User: A leucine on a helix, where the binder's loops converge, marks this site on a DUF3572 family protein from Rhizobium. The binder is a nanobody.

Target: MKNRDIPPGAEETAVAVLGWLANEPDMLSRFLALSGVQPGQLREAVNDPGFLAGMLEFLMQHEPTLMAFCAATETKPETVVSAHQQYVRPSLDSGEY

Starting nanobody: QVQLVESGGGVVQPGRSLRLSCAASGFTVRYSPMGWYRQAPGKQRELVASIFGGSGFTNYADSVKGRFTISRDNSKNTMYLQMNSLKPEDTAVYYCAKAEDIGGEVVFYWGQGTQVTVSS

How do they meet?

Expert: All structures and outcomes here are computed predictions, which real binding may not follow. Numbering is sequential along each chain, without an antibody scheme. That leucine, target L34, touches binder P33 in CDR1, F52 in CDR2, and D101 and V106 in CDR3. Binder F57 lies against target F51, and binder D101 forms a salt bridge with target R30. This design is our first reference.

User: What does G53R+S55I+V106H do to the nanobody?

Expert: In CDR2, G53 grazes target E57 and S55 hydrogen-bonds to the backbone of target G50; V106 rests on target R30, A33 and L34. The mutant is a much poorer predicted binder. It has no reliable pose, so contacts cannot explain why.

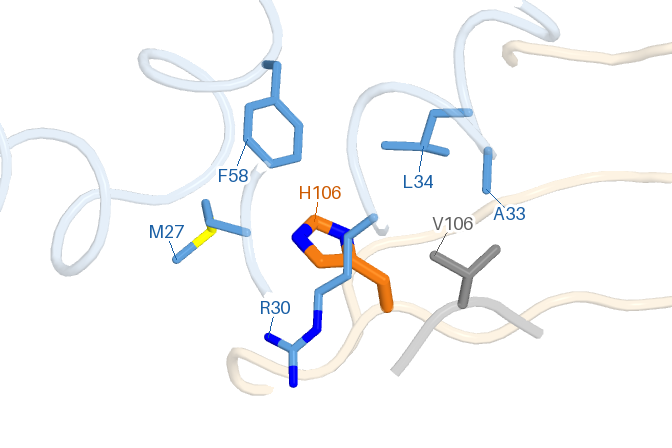
V106H beside target R30, A33 and L34, with the old side chain gray, the new one orange and target residues blue. Dashes in these pictures mark polar contacts in a single prediction; the text follows the consensus of the predictions, so the two can differ.

User: And S55L alone?

Expert: This gives up serine's hydrogen bond to target G50. Predicted affinity increases. Leucine packs against target G50, A53 and V88, a nonpolar patch that probably rewards burial more than a polar bond. This mutant becomes the reference.

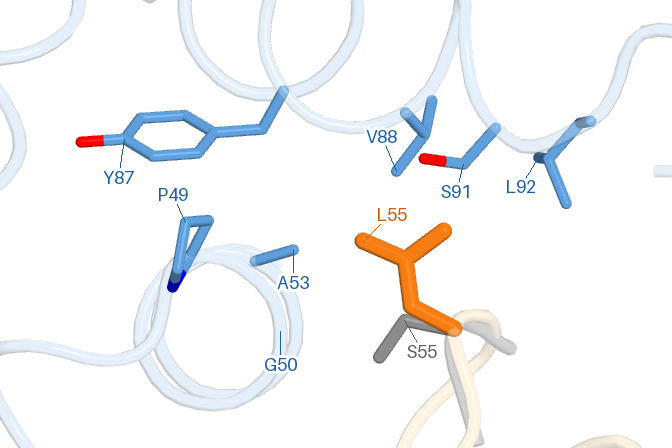
S55L beside target G50, A53 and V88.

User: What about G53S?

Expert: The glycine only brushes target G54 and E57. The change is computed to be strongly unfavorable. Serine brushes the same residues, so the contacts offer no explanation.

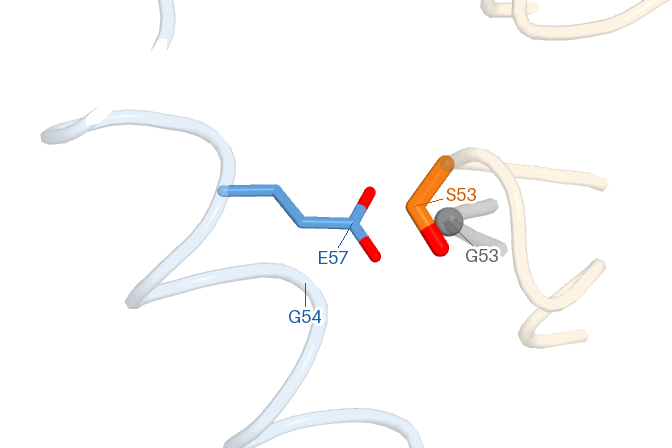
G53S beside target G54 and E57.

User: How does L55F fare?

Expert: Leucine covers target G50, A53 and V88. With phenylalanine, predicted affinity decreases sharply. The ring reaches the same residues, but its rigid bulk may fit them less well. Leucine stays.

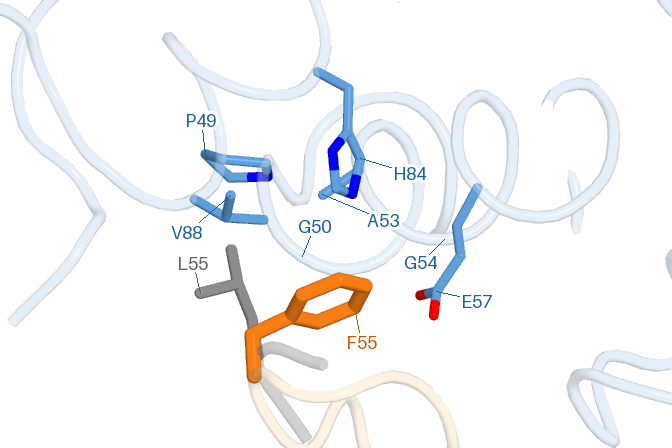
L55F beside target G50, A53 and V88.

User: And E100M+V106I+F108H in CDR3?

Expert: E100 skims target L34, V106 contacts target R30, A33 and L34, and F108 skims target A33. This is a poorer predicted binder. M100 remains peripheral, I106 and H108 lose target A33, and binder D101 leaves target L34. Looser coverage of that helix may be responsible.

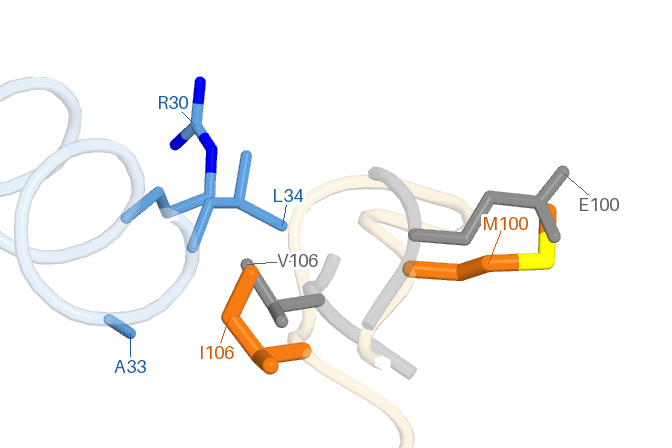
V106I and E100M beside target R30, A33 and L34.

User: What happens with R30E+P33R+G53S?

Expert: The binder's R30, in CDR1, has no lasting contact; P33 sits on target L34, and G53 lies near target G54 and E57. The combination is computed to be highly unfavorable, and no dependable pose emerges. G53S is costly alone in this reference, so the other changes' effects are unclear.

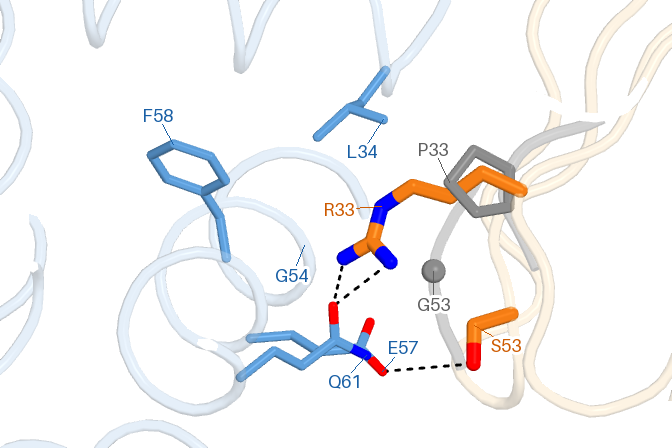
P33R and G53S beside target L34, G54 and E57.

User: What about F108Y?

Expert: Phenylalanine just reaches target A33. The mutant is a better predicted binder and becomes the reference. Tyrosine touches that alanine just as lightly, leaving the gain unexplained, though a hydroxyl may suit the interface's edge.

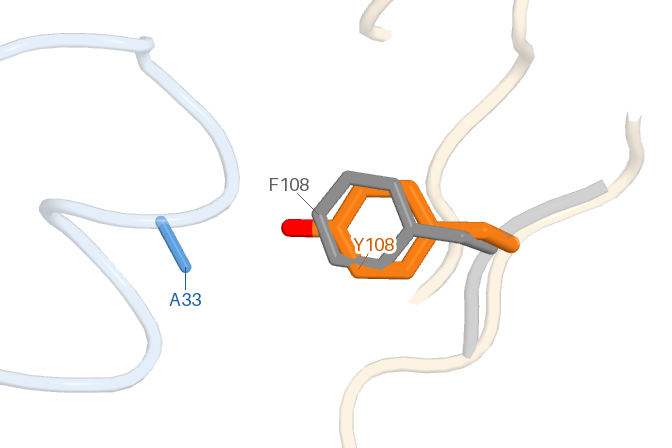
F108Y beside target A33.

User: And P33W?

Expert: Proline rests on target L34. Predicted affinity decreases greatly. Tryptophan spreads over target F31, L34, S35 and F58, while binder F52 trades target L34 for F51. The large ring may crowd its neighbors in this version of the binder. The reference keeps proline.

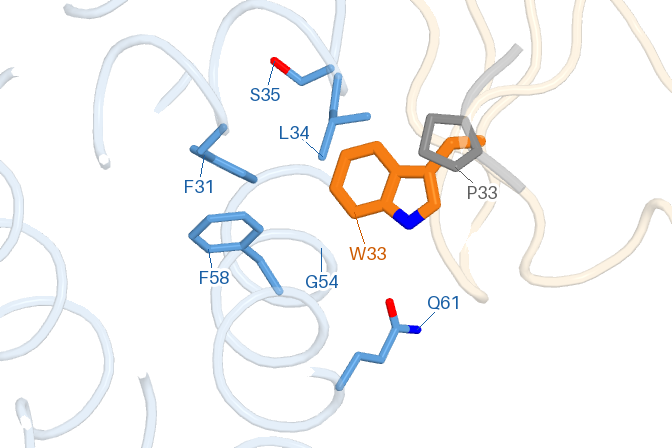
P33W beside target F31, L34, S35 and F58.

User: What does P33W+G53S+G54Q do?

Expert: P33 touches target L34, G53 grazes target G54 and E57, and the backbone of binder G54, in CDR2, hydrogen-bonds to target E57. Together the changes are computed to be favorable, and all enter the reference.

W33 covers target F31, L34, S35, G54 and F58 and hydrogen-bonds to target Q61. S53 bonds to the backbone of target G50. Q54 keeps the backbone bond and packs against target E57 and V88. Since P33W and G53S are each costly alone, the changes probably accommodate one another; G54Q's own share is unknown.

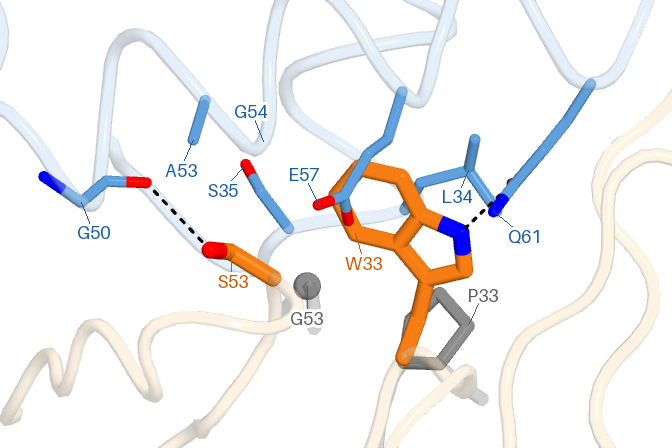
P33W and G53S beside target L34, G50 and Q61.

User: How about W33Y?

Expert: Tryptophan spans target F31, L34, S35, G54 and F58 and bonds to target Q61. Tyrosine makes a poorer predicted binder. It keeps target L34 and S35 and bonds to the backbone of target G54, but misses the phenylalanines and Q61. The smaller ring seems unable to bridge these helices as fully.

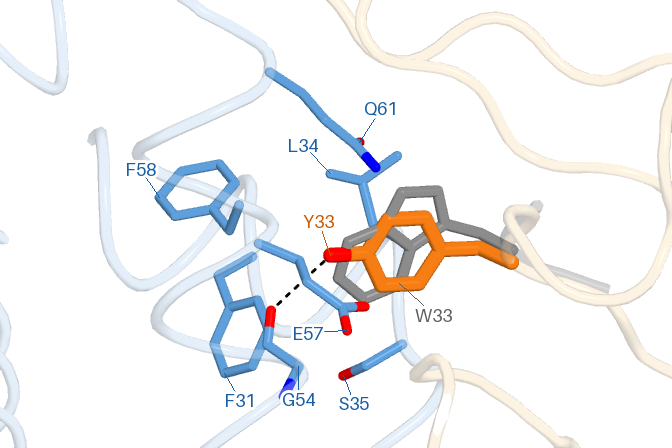
W33Y beside target F31, L34, G54 and F58.

User: And F52V+L55Y+Y108M?

Expert: In this reference, F52 contacts target S35, V37, F51 and G54; L55 meets target M1, R4, P49, G50, A53 and V88; and Y108 bonds to the backbone of target A33. Predicted affinity decreases. The binder shifts, and V52 and M108 make no lasting contact. Y55 gains hydrogen bonds to target E57 and H84, apparently too little compensation.

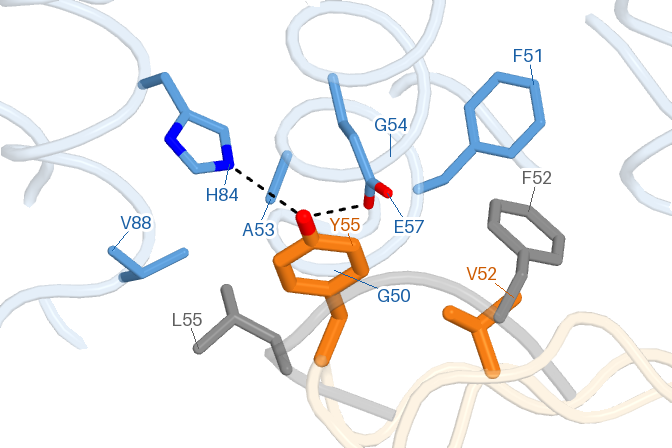
L55Y and F52V beside target F51, E57 and H84.

User: What about S53T+D101Y+G104P?

Expert: S53 bonds to target G50, D101 pairs with target R30, and G104 in CDR3 skims target R30 and H62. The mutant is a far poorer predicted binder. T53 moves against target E57, Y101 reaches target F58, H62 and T65, and the P104 backbone bonds to target R30. Losing the salt bridge and serine's bond may outweigh these additions.

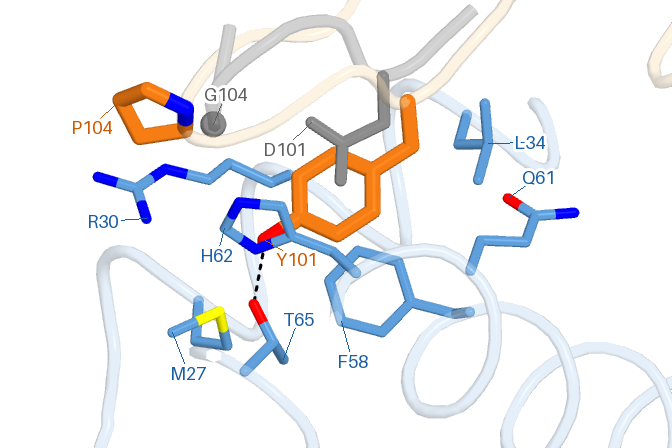
D101Y and G104P beside target R30, F58, H62 and T65.

User: What does F57G do?

Expert: This CDR2 ring lies across target A45, D48, G50 and F51. Removing it is computed to be strongly unfavorable. Glycine hardly reaches that surface, and binder W33 loses target F58 and Q61. Although binder K65 gains a salt bridge to target E44, the ring's packing seems hard to replace.

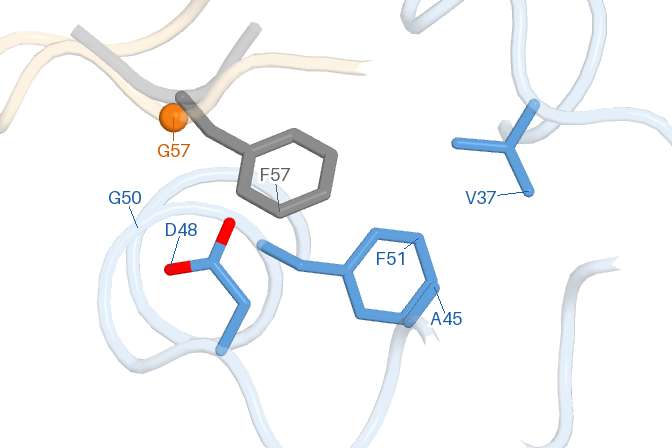
F57G beside target A45, D48, G50 and F51.

User: And F52L+L55R+G104A?

Expert: F52 contacts target S35, V37, F51 and G54, L55 covers the patch around target A53 and V88, and G104 grazes target R30 and H62. Predicted affinity decreases steeply. L52 retains only target S35, R55 bonds to the backbone of target Y87 but leaves V88, and A104 stays marginal. Reduced nonpolar burial is a plausible cause.

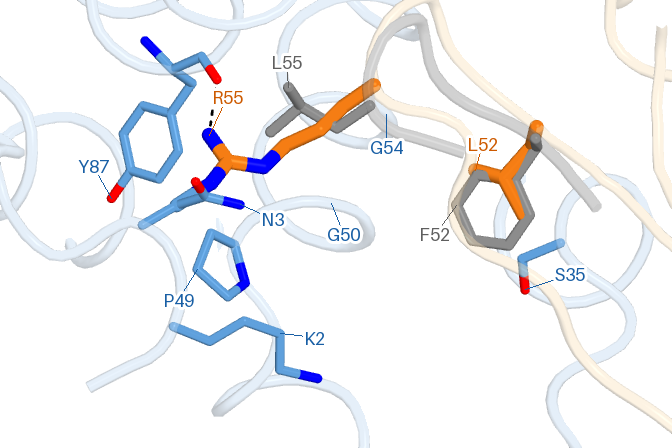
L55R and F52L beside target S35, G50 and Y87.

User: How does S50Y+S53T+F57N fare?

Expert: In CDR2, S50 and S53 bond to the backbones of target S35 and G50, and F57 covers the surface around target F51. This is a much poorer predicted binder, with no trustworthy pose. Losing the F57 ring probably contributes, given F57G, but the changes cannot be separated.

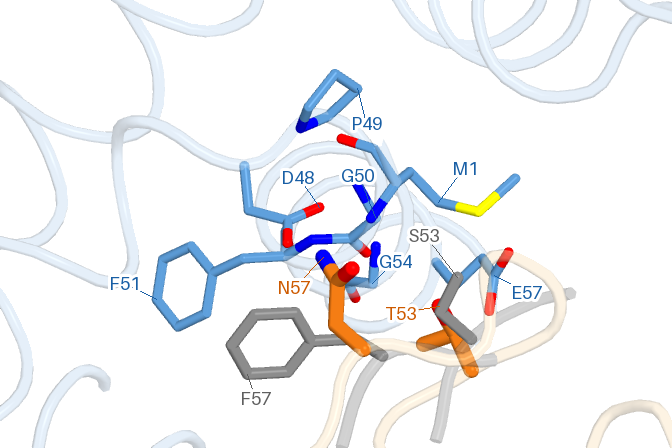
F57N and S53T laid onto the earlier design's pose, beside target D48, G50 and F51.

User: What about Q54R?

Expert: Glutamine lies against target E57 and V88, with its backbone bonded to the glutamate. Predicted affinity is essentially unchanged. Arginine preserves that bond and the valine contact, which may matter more than the side chain's tip. The reference keeps glutamine.

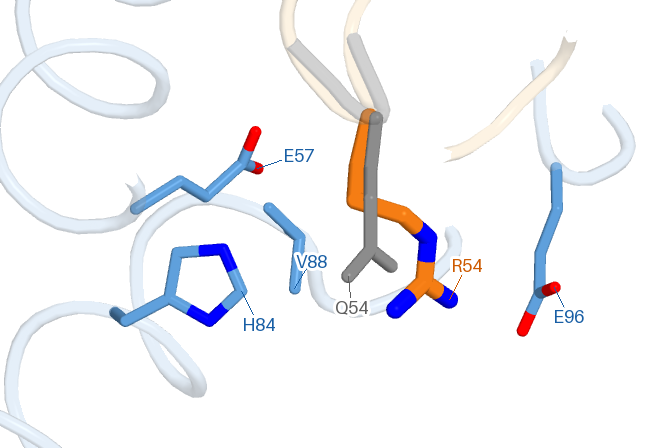
Q54R beside target E57 and V88.

User: And E100Y?

Expert: The glutamate only skims target L34. The change is computed to be highly unfavorable. Tyrosine is equally peripheral, but binder W33 loses target F31 and S35, and binder F52 rearranges. The cost may be indirect, since the contacts at position 100 do not explain it.

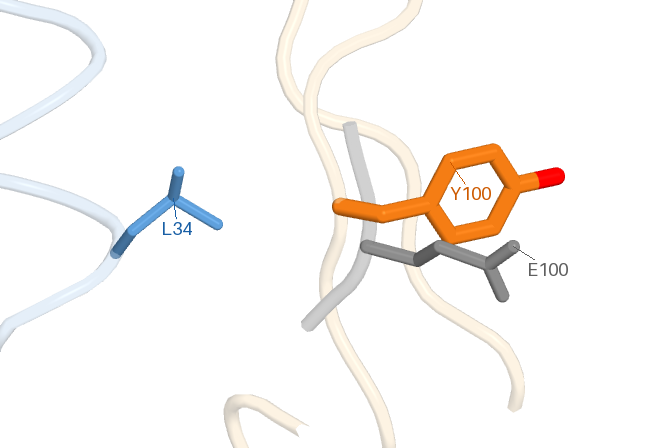
E100Y beside target L34.

User: What happens with S53R+N59P+D101L?

Expert: S53 bonds to target G50, N59 in CDR2 bonds to target G36 and Q41, and D101 pairs with target R30. Predicted affinity decreases greatly. R53 forms a salt bridge with target E57, P59 rests on target G36 and V37, and L101 meets target F58, while binder E105 takes over target R30. These seem poor substitutes for the original polar bonds.

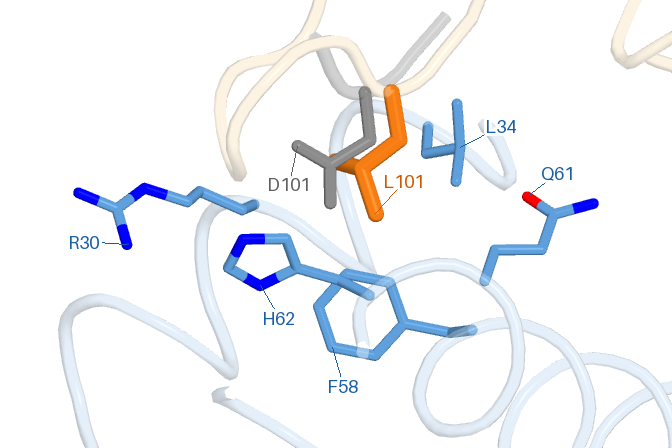
D101L beside target R30, L34 and F58.

User: And N59Y?

Expert: Asparagine touches target V37 and bonds to target Q41 and the G36 backbone. The mutant is a far poorer predicted binder. Tyrosine lies along target G36, V37, Q38 and Q41 without those bonds, and binder Y60 loses its backbone bond to target Q41. This stretch appears to prefer a compact polar partner.

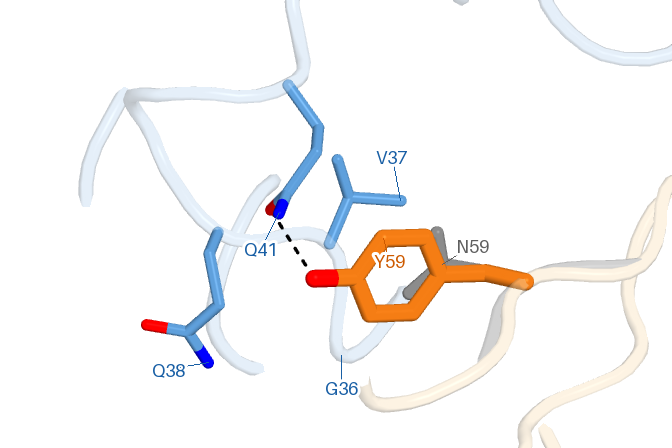
N59Y beside target G36, V37, Q38 and Q41.

User: Which design comes out best overall?

Expert: The reference carrying P33W+G53S+G54Q+S55L+F108Y. It is a much better predicted binder than the start, with a confidently modelled interface.

Its sequence: QVQLVESGGGVVQPGRSLRLSCAASGFTVRYSWMGWYRQAPGKQRELVASIFSQLGFTNYADSVKGRFTISRDNSKNTMYLQMNSLKPEDTAVYYCAKAEDIGGEVVYYWGQGTQVTVSS

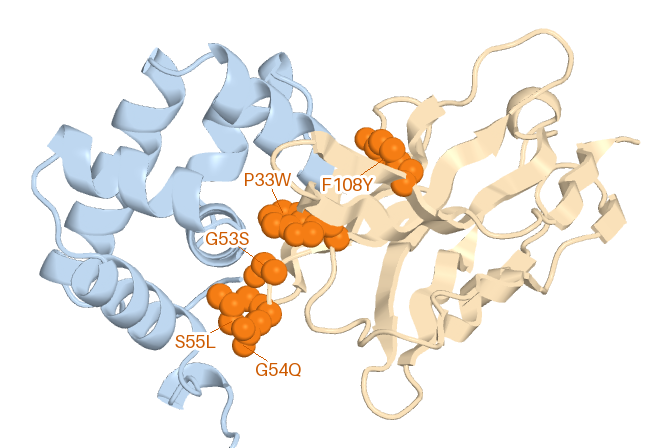
The whole final complex, with the target pale blue, the binder pale orange and side chains that differ from the start as orange spheres.

User: What does this target want from a binder?

Expert: The predictions favor fitted nonpolar packing. Binder W33 spans target L34 and its neighboring phenylalanines, F52 and F57 flank target F51, and L55 covers target A53 and V88. Tryptophan at 33 is favored in the company of S53 and Q54, although arginine serves about equally at 54. At the edge, tyrosine is preferred to phenylalanine at 108.

They also favor keeping short polar side chains: N59 for target G36 and Q41, S50 and S53 for the target backbone, and D101 for target R30. Support for S50, F52 and D101 is less direct, because they change only in combinations.

The predictions argue against removing the ring at binder position 57, placing phenylalanine at 55 or tyrosine at 33, 59 or 100, and introducing P33W or G53S alone. Neighboring changes are best judged together, since extra contacts do not by themselves raise predicted affinity.